# Reshaping a minibinder against a bacterial ferredoxin

The starting design is a 71-residue minibinder that lays its first and third helices against a bacterial ferredoxin. All structures and binding effects described here are computed, and none has been measured.

Target: MKQHTVIKVWVDTDVCLAHYLCVHEAPRVFEEREGAVSVHIKPEADTQLLRDESENLFWAAAICPVSAIKLKLDTGEVIDGDSEIIKQFIACQRRT

Starting binder: QRRKLSEREKRRYMRMTLLKLQNLALGENVPVGAVDVDAMSDDEVARIMSRLPPAIMERFMSTLNRARAAQ

Computed backbone of the complex, before any changes:
Amino acid sequence: MKQHTVIKVWVDTDVCLAHYLCVHEAPRVFEEREGAVSVHIKPEADTQLLRDESENLFWAAAICPVSAIKLKLDTGEVIDGDSEIIKQFIACQRRT
Amino acid sequence: QRRKLSEREKRRYMRMTLLKLQNLALGENVPVGAVDVDAMSDDEVARIMSRLPPAIMERFMSTLNRARAAQ
């Protein structure tokens, strides 16, 4: 299992098409808002919640077809669903 | 109200995610945004699905099912 935790998350609204797969991966972090054209981050998603939800956020980043989810890690690195760290995370899931 | 996706849009995004998961899980380098996923054959889609590890496919299908039920 990777050791990185997420300390910040945001949505690239130029890319997001509001299919809401991320909501179904990390429902404590992402929310659908009435009338919106992109997904939103819940206001209660503070740094501690993001750390606790890091695995679900990695899945959300991986599964978004347009890679609209951006994550800032505890190392300071900013990644998205096409990043090597996400590739390594997914490779660890292949054990079955 | 939730933005409702057409069946064509759902098929497109499913195919884009499959190509992306192929890159992530299997080391492919398909430029997902440049692929005309509407032109992919059913056989090509099935081949990608058969190559993905079962744990990844299970998670992906579970997420798609939850997203579809919410529509």
């Amino acid at each position: 299992m990777k050791q990185h935790t997420v300390i910040k998350v945001w949505v690239d609204t130029d890319v997001c098409l509001a299919h809401y797969l991320c909501v179904h991966e990390a429902p404590r972090v992402f929310e659908e808002r009435e009338g919106a054209v992109s997904v939103h981050i819940k206001p209660e998603a503070d740094t501690q919640l993001l750390r606790d939800e890091s695995e679900n956020l990695f899945w959300a980043a991986a599964i978004c077809p347009v890679s609209a989810i951006k994550l800032k890690l505890d190392t300071g690195e900013v990644i998205d669903g096409d990043s090597e760290i996400i590739k390594q995370f997914i490779a660890c899931q292949r054990r079955t | 109200q939730r933005r409702k996706l057409s069946e064509r849009e759902k098929r497109r995004y499913m195919r884009m995610t499959l190509l992306k998961l192929q890159n992530l899980a299997l080391g492919e380098n398909v430029p997902v945004g440049a692929v005309d996923v509407d032109a992919m054959s059913d056989d090509e889609v099935a081949r990608i699905m058969s190559r993905l590890p079962p744990a990844i496919m299970e998670r992906f299908m579970s997420t798609l099912n939850r997203a579809r039920a919410a529509q």

From binder helix 1, K20 hydrogen-bonds to target S67 and the backbone of A61, A62 and C64, while binder L24 nestles among target A62, I86, K87 and I90. From helix 3, R59 and T63 engage the target's E25, and R66 its H24. The binder's N-terminal loop reaches target E32 and E34.

Each mutant is built on and compared with the template, the best design so far. Swaps carry forward only when the mutant improves on it.

## Mutant 1

Swapping L5->S, K20->I and R59->M together sends computed binding sharply down. No reliable placement emerges, so the new contacts are unknown. Serine shrinks the side chain facing target H19, isoleucine cannot make the lysine's hydrogen bonds, and methionine cannot form a salt bridge with target E25. Any of these could contribute.

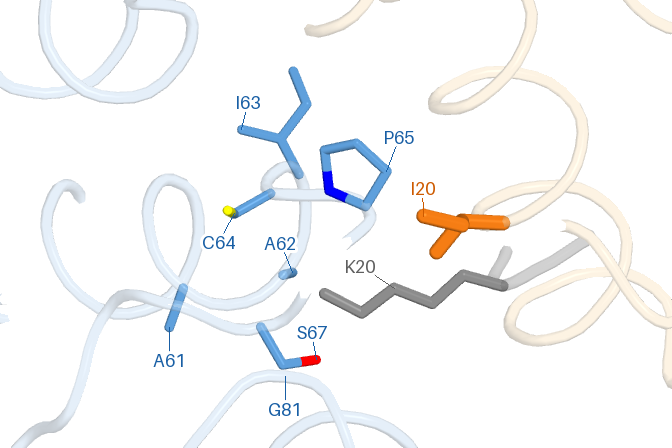
K20->I near target A61 to P65, S67 and G81, with the old side chain gray, the new one orange and target residues blue. Here and below, any dashes link polar atoms that lie close in one sampled model; some don't hold up in repeat predictions, and the text doesn't count them.

## Mutant 2

P53->I makes the design far less likely to bind, by the model. This loop proline rests against target R94, and the mutant has no dependable pose. Proline's rigidity may help position helix 3.

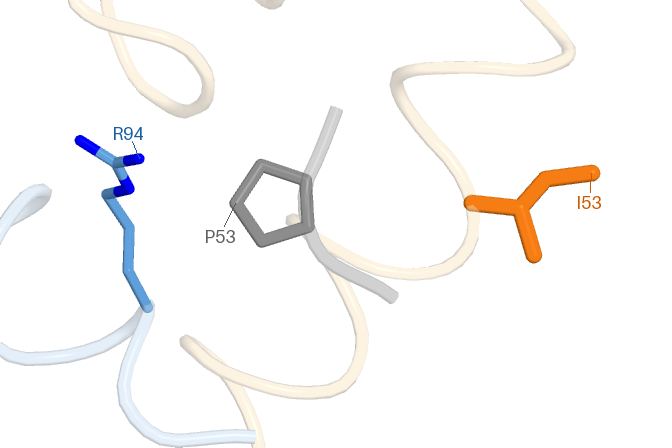
P53->I beside target R94, with the mutant overlaid on the template's pose.

## Mutant 3

With T17->R, computed binding falls steeply. Threonine sits against target I63 and hydrogen-bonds to its backbone. The mutant cannot be placed with confidence, perhaps because a long, charged arginine overfills this snug position.

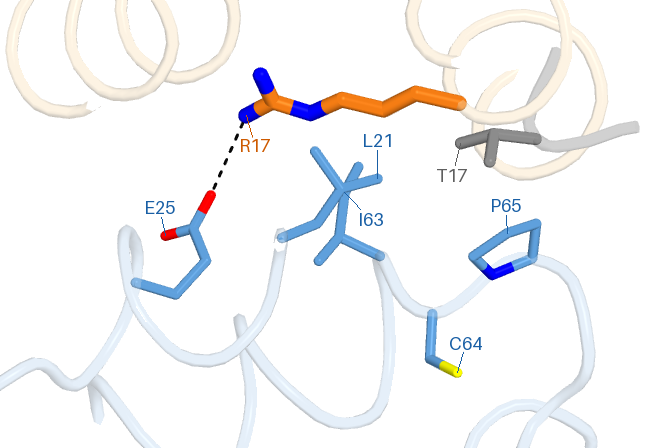
T17->R among target L21, E25, I63, C64 and P65.

## Mutant 4

T63->F lowers computed binding. Phenylalanine still touches target I63 but lacks the hydroxyl that bonded to E25. Binder F60 and A67 also lose their respective contacts with target I63 and H24, suggesting that the ring nudges helix 3 away.

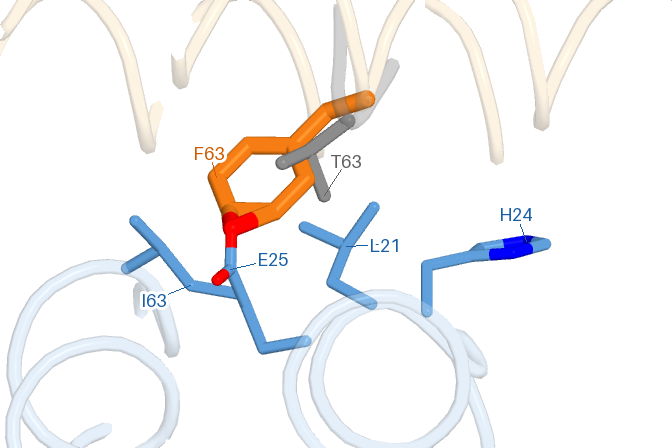
T63->F with target L21, H24, E25 and I63.

## Mutant 5

Q1->N raises computed binding, and this mutant becomes the template. Glutamine's backbone hydrogen-bonded to target E34, whereas asparagine only grazes that residue. The contacts do not explain the gain.

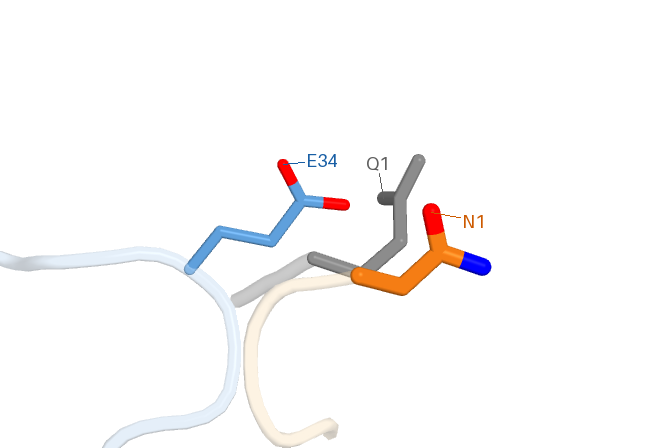
Q1->N beside target E34.

## Mutant 6

Combining R2->N, R59->N and R66->G brings computed binding down. N2 loses the salt bridge to target E32. N59 stays against target W59 but trades the E25 salt bridge for a hydrogen bond, and G66 meets target H24 through its backbone. Lost charge pairing is a plausible cause, though no swap is isolated.

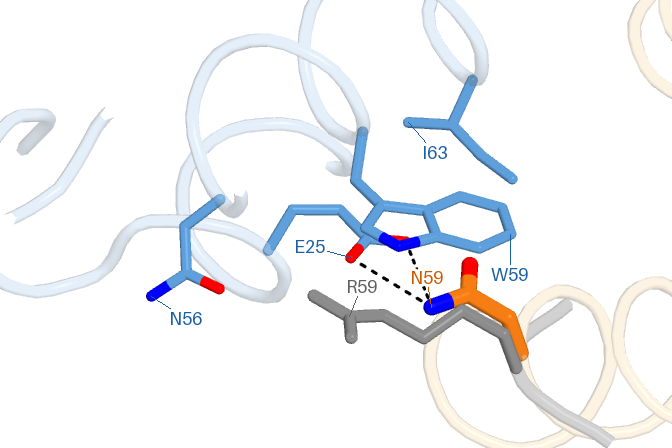
R59->N with target E25, N56, W59 and I63.

## Mutant 7

A design carrying N23->D, R59->V and R66->N is much less likely to bind, by the model. In the template, N23 skims target K87, R59 engages target E25, N56 and W59, and R66 leans on target H24. Valine cannot replace arginine's polar bonds, but without a trustworthy pose or separate swaps, the cause stays open.

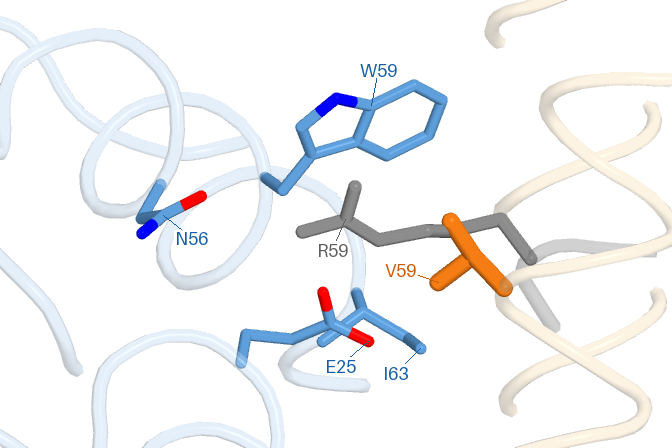
R59->V with target E25, N56, W59 and I63.

## Mutant 8

With R66->N alone, computed binding goes down. Asparagine still meets target H24, but binder F60 parts from target I63. The longer arginine may seat helix 3 better. The milder loss suggests that this swap accounts for only part of mutant 7's result.

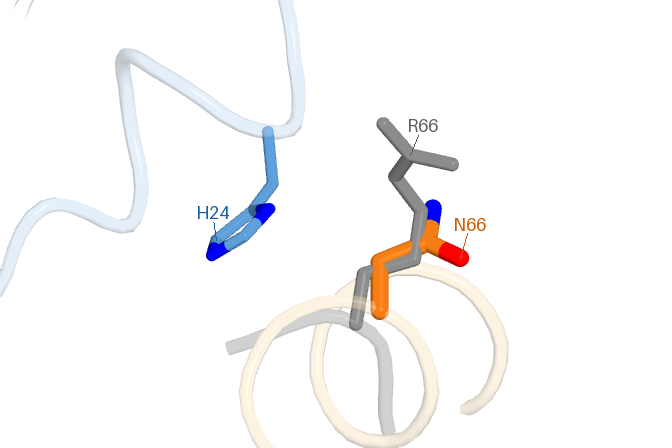
R66->N beside target H24.

## Mutant 9

Y13->I makes binding more likely, by the model, and is carried forward. Like tyrosine, isoleucine lies against target H19 and L21. Binder M16 now reaches target H19, and binder V32 reaches target P65, although target I63 loses its hydrogen bond from binder T17 and its contact with binder F60. The smaller hydrophobic side chain may let its neighbours settle closer.

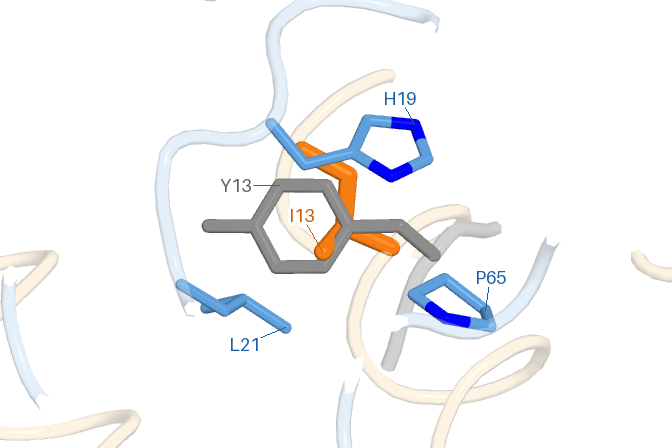
Y13->I with target H19, L21 and P65.

## Mutant 10

K20->Q produces a large drop in computed binding. Glutamine keeps hydrogen bonds to target S67 and the C64 backbone and adds one to the G81 backbone, but loses those to A61 and A62. Backbone carbonyls suit lysine's charged tip, and the amide may satisfy them less fully in this setting.

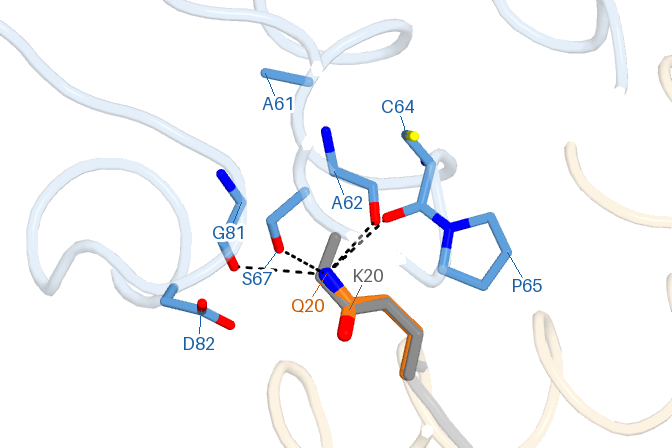
K20->Q among target A61, A62, C64, P65, S67 and G81.

## Mutant 11

After N1->H, the design is less likely to bind, by the model. Asparagine has no lasting target contact in this template, and histidine merely brushes target E34, so the interface offers no clear explanation.

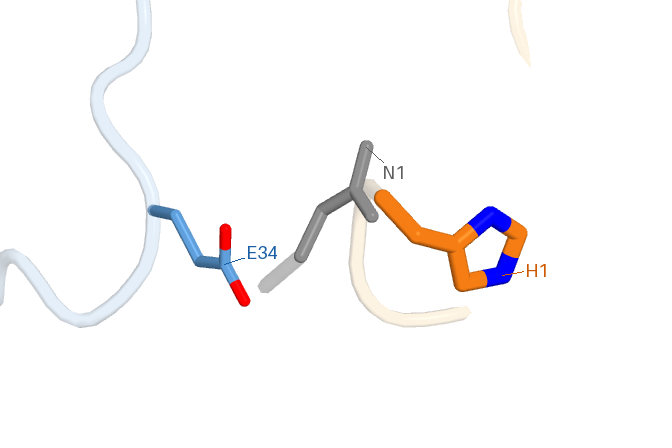
N1->H beside target E34.

## Mutant 12

M16->V takes computed binding far down. Methionine spans target H19 and P65, while valine reaches only P65. Binder I13 also loses target L21, and binder K20 and V32 lose target P65. Methionine's length and flexibility seem to support the whole patch.

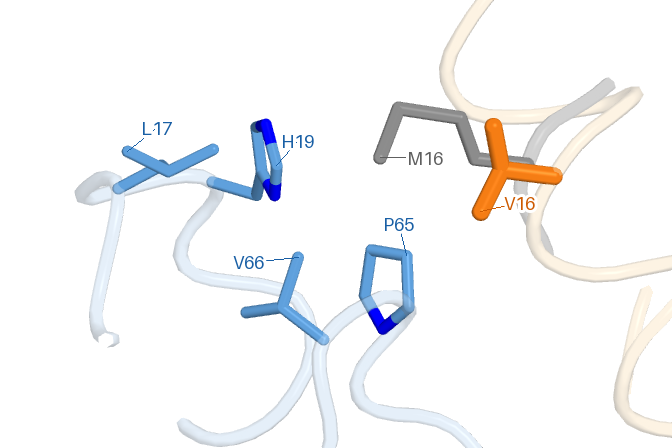
M16->V with target L17, H19, P65 and V66.

## Mutant 13

Together, T17->S, K20->Q and I56->V reduce computed binding. Serine bonds to the target's I63 backbone but gives up threonine's packing against L21 and I63. Of the lysine's hydrogen bonds, Q20 retains only the one to target C64. Binder position 56 shifts from target I90 to W59, and binder A55 gains target Q93. A looser helix 1 may underlie the loss.

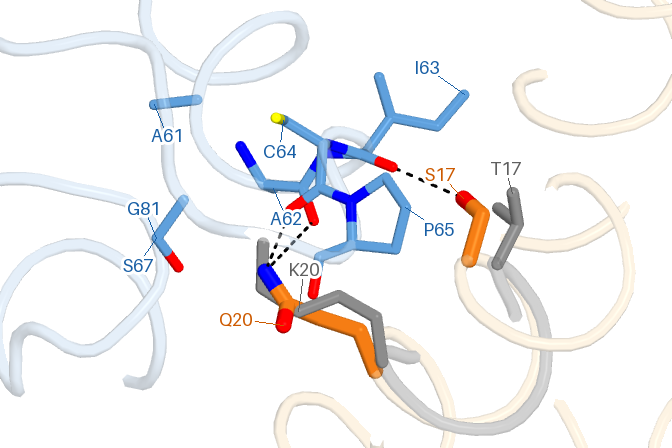
K20->Q and T17->S near target A61 to P65, S67 and G81.

## Mutant 14

With K20->Q, I56->V and R68->F, computed binding goes up, and all three swaps enter the template. Q20 bonds to target S67 and the backbone of A62, C64 and G81, exchanging the lysine's A61 bond for G81. V56 only skims target I90, where isoleucine rested, and neither residue at binder position 68 holds a target contact. Binder A55 gains target Q93, and binder L64 gains target L21.

Since K20->Q alone was strongly unfavorable, its companions evidently matter, perhaps by reseating helix 3. Neither can be credited alone.

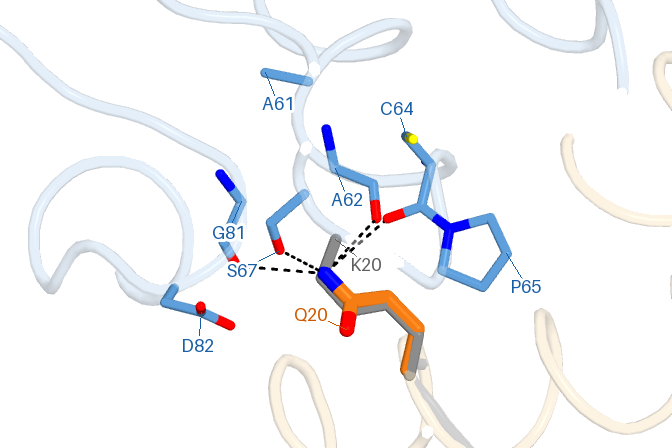
K20->Q among target A61, A62, C64, P65, S67 and G81.

## Mutant 15

A55->G leaves computed binding about level, so the template stands. Alanine touches target Q93 and T96, while glycine scarcely reaches Q93 and R95. This peripheral contact appears dispensable.

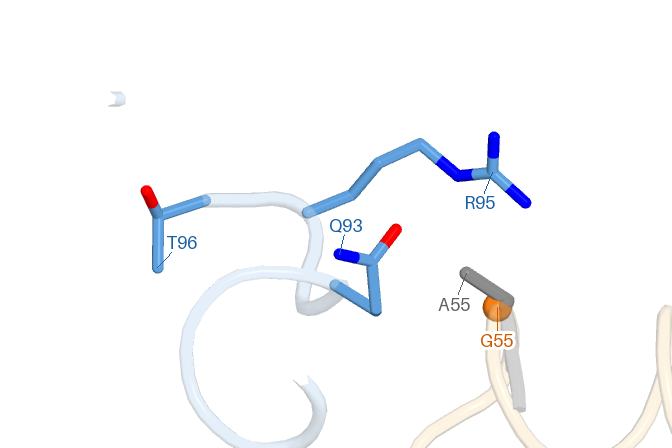
A55->G with target Q93, R95 and T96.

## Mutant 16

The A67->Q mutant is about as likely to bind as the template, by the model, and is not kept. Glutamine preserves the contact with target H24, reaches L21, and hydrogen-bonds to H24 and the H19 backbone, while binder A55 loses target Q93. The new bonds may only repay the cost of shedding water.

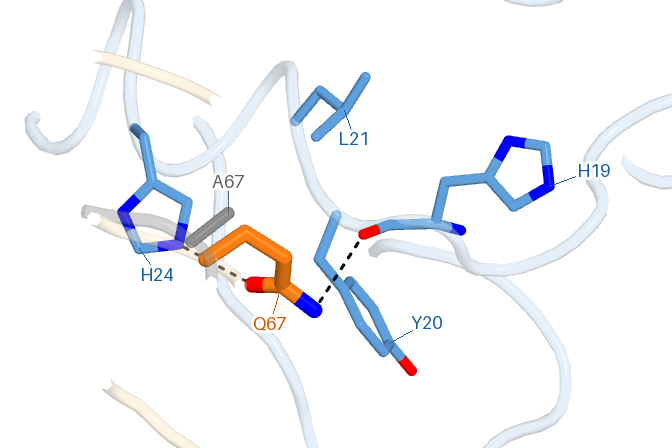
A67->Q with target H19, Y20, L21 and H24.

## Mutant 17

N23->Y sends computed binding down. Both side chains graze target K87, and tyrosine also brushes D82. However, binder Q20 loses its bonds to target A62 and C64, and binder I13 leaves target L21, so the ring may disturb helix 1 indirectly.

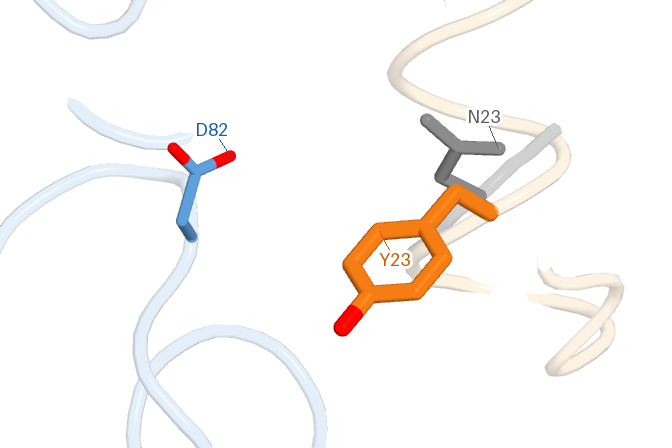
N23->Y beside target D82.

## Mutant 18

When V56->A, R59->M and F60->M are combined, computed binding drops heavily. Binder positions 56 and 60 make only glancing contact before and after. M59 keeps target W59 but loses the E25 salt bridge and N56 hydrogen bond, making it a suspect, though unproven. Binder T17 and P53 also lose target L21 and R94, respectively.

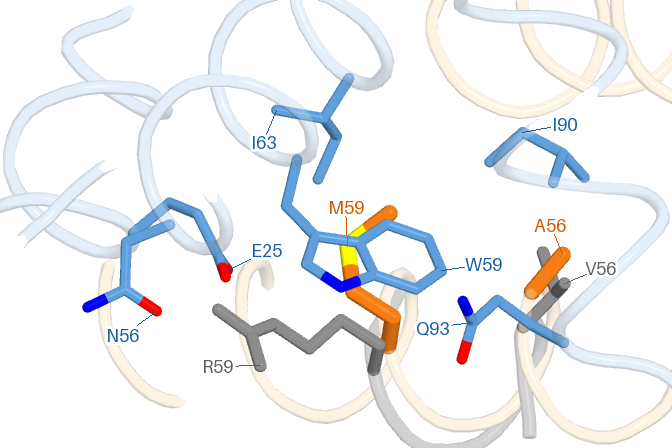
R59->M and V56->A with target E25, N56, W59, I63, I90 and Q93.

## Mutant 19

T17->V, P54->A and R59->K leave computed binding essentially unchanged and are not retained. Lysine preserves the salt bridge to target E25 and the W59 contact, without the N56 bond. Valine stays against target I63 and trades L21 for P65, while binder position 54 remains off the interface. Conserving size at 17 and charge at 59 may be enough.

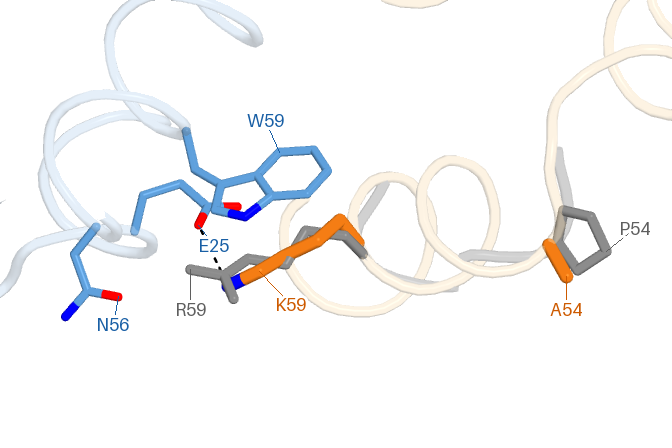
R59->K and P54->A with target E25, N56 and W59.

## What this ferredoxin wants from a binder

The best design is mutant 14, carrying Q1->N, Y13->I, K20->Q, I56->V and R68->F. Its computed binding is far above the starting design's, and its interface is confidently predicted.

Final binder: NRRKLSEREKRRIMRMTLLQLQNLALGENVPVGAVDVDAMSDDEVARIMSRLPPAVMERFMSTLNRAFAAQ

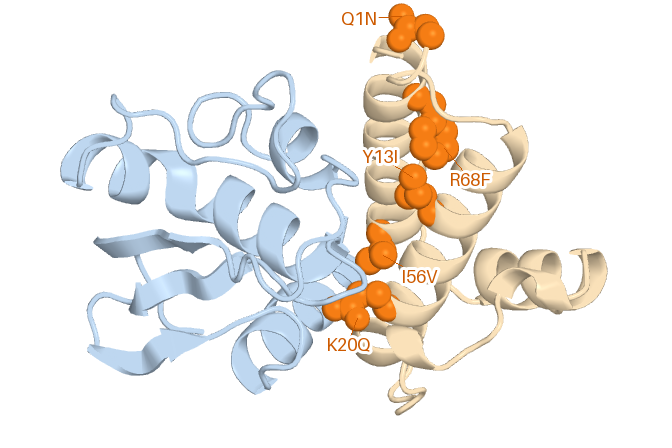
The final complex, with the target pale blue, the binder pale orange and side chains changed from the start as orange spheres.

On binder helix 1, the predictions favor close packing over target H19, L21, I63 and P65: isoleucine over tyrosine at 13, a long methionine at 16, and a compact branched residue at 17. Position 20 calls for a hydrogen-bond donor to the target backbone around A62 and C64, with glutamine favored over lysine only alongside V56 and F68. Binder L24 covers target I86 and I90, though it was never varied.

Around helix 3, they favor proline at 53, a positive charge at 59 and a small polar threonine at 63 to meet target E25, and arginine at 66 against target H24. They disfavor bulky replacements at binder positions 17, 23 and 63, shortening at 16 or 66, and every tested combination that neutralizes 59. Extra hydrogen bonds at the rim bring no predicted advantage by themselves.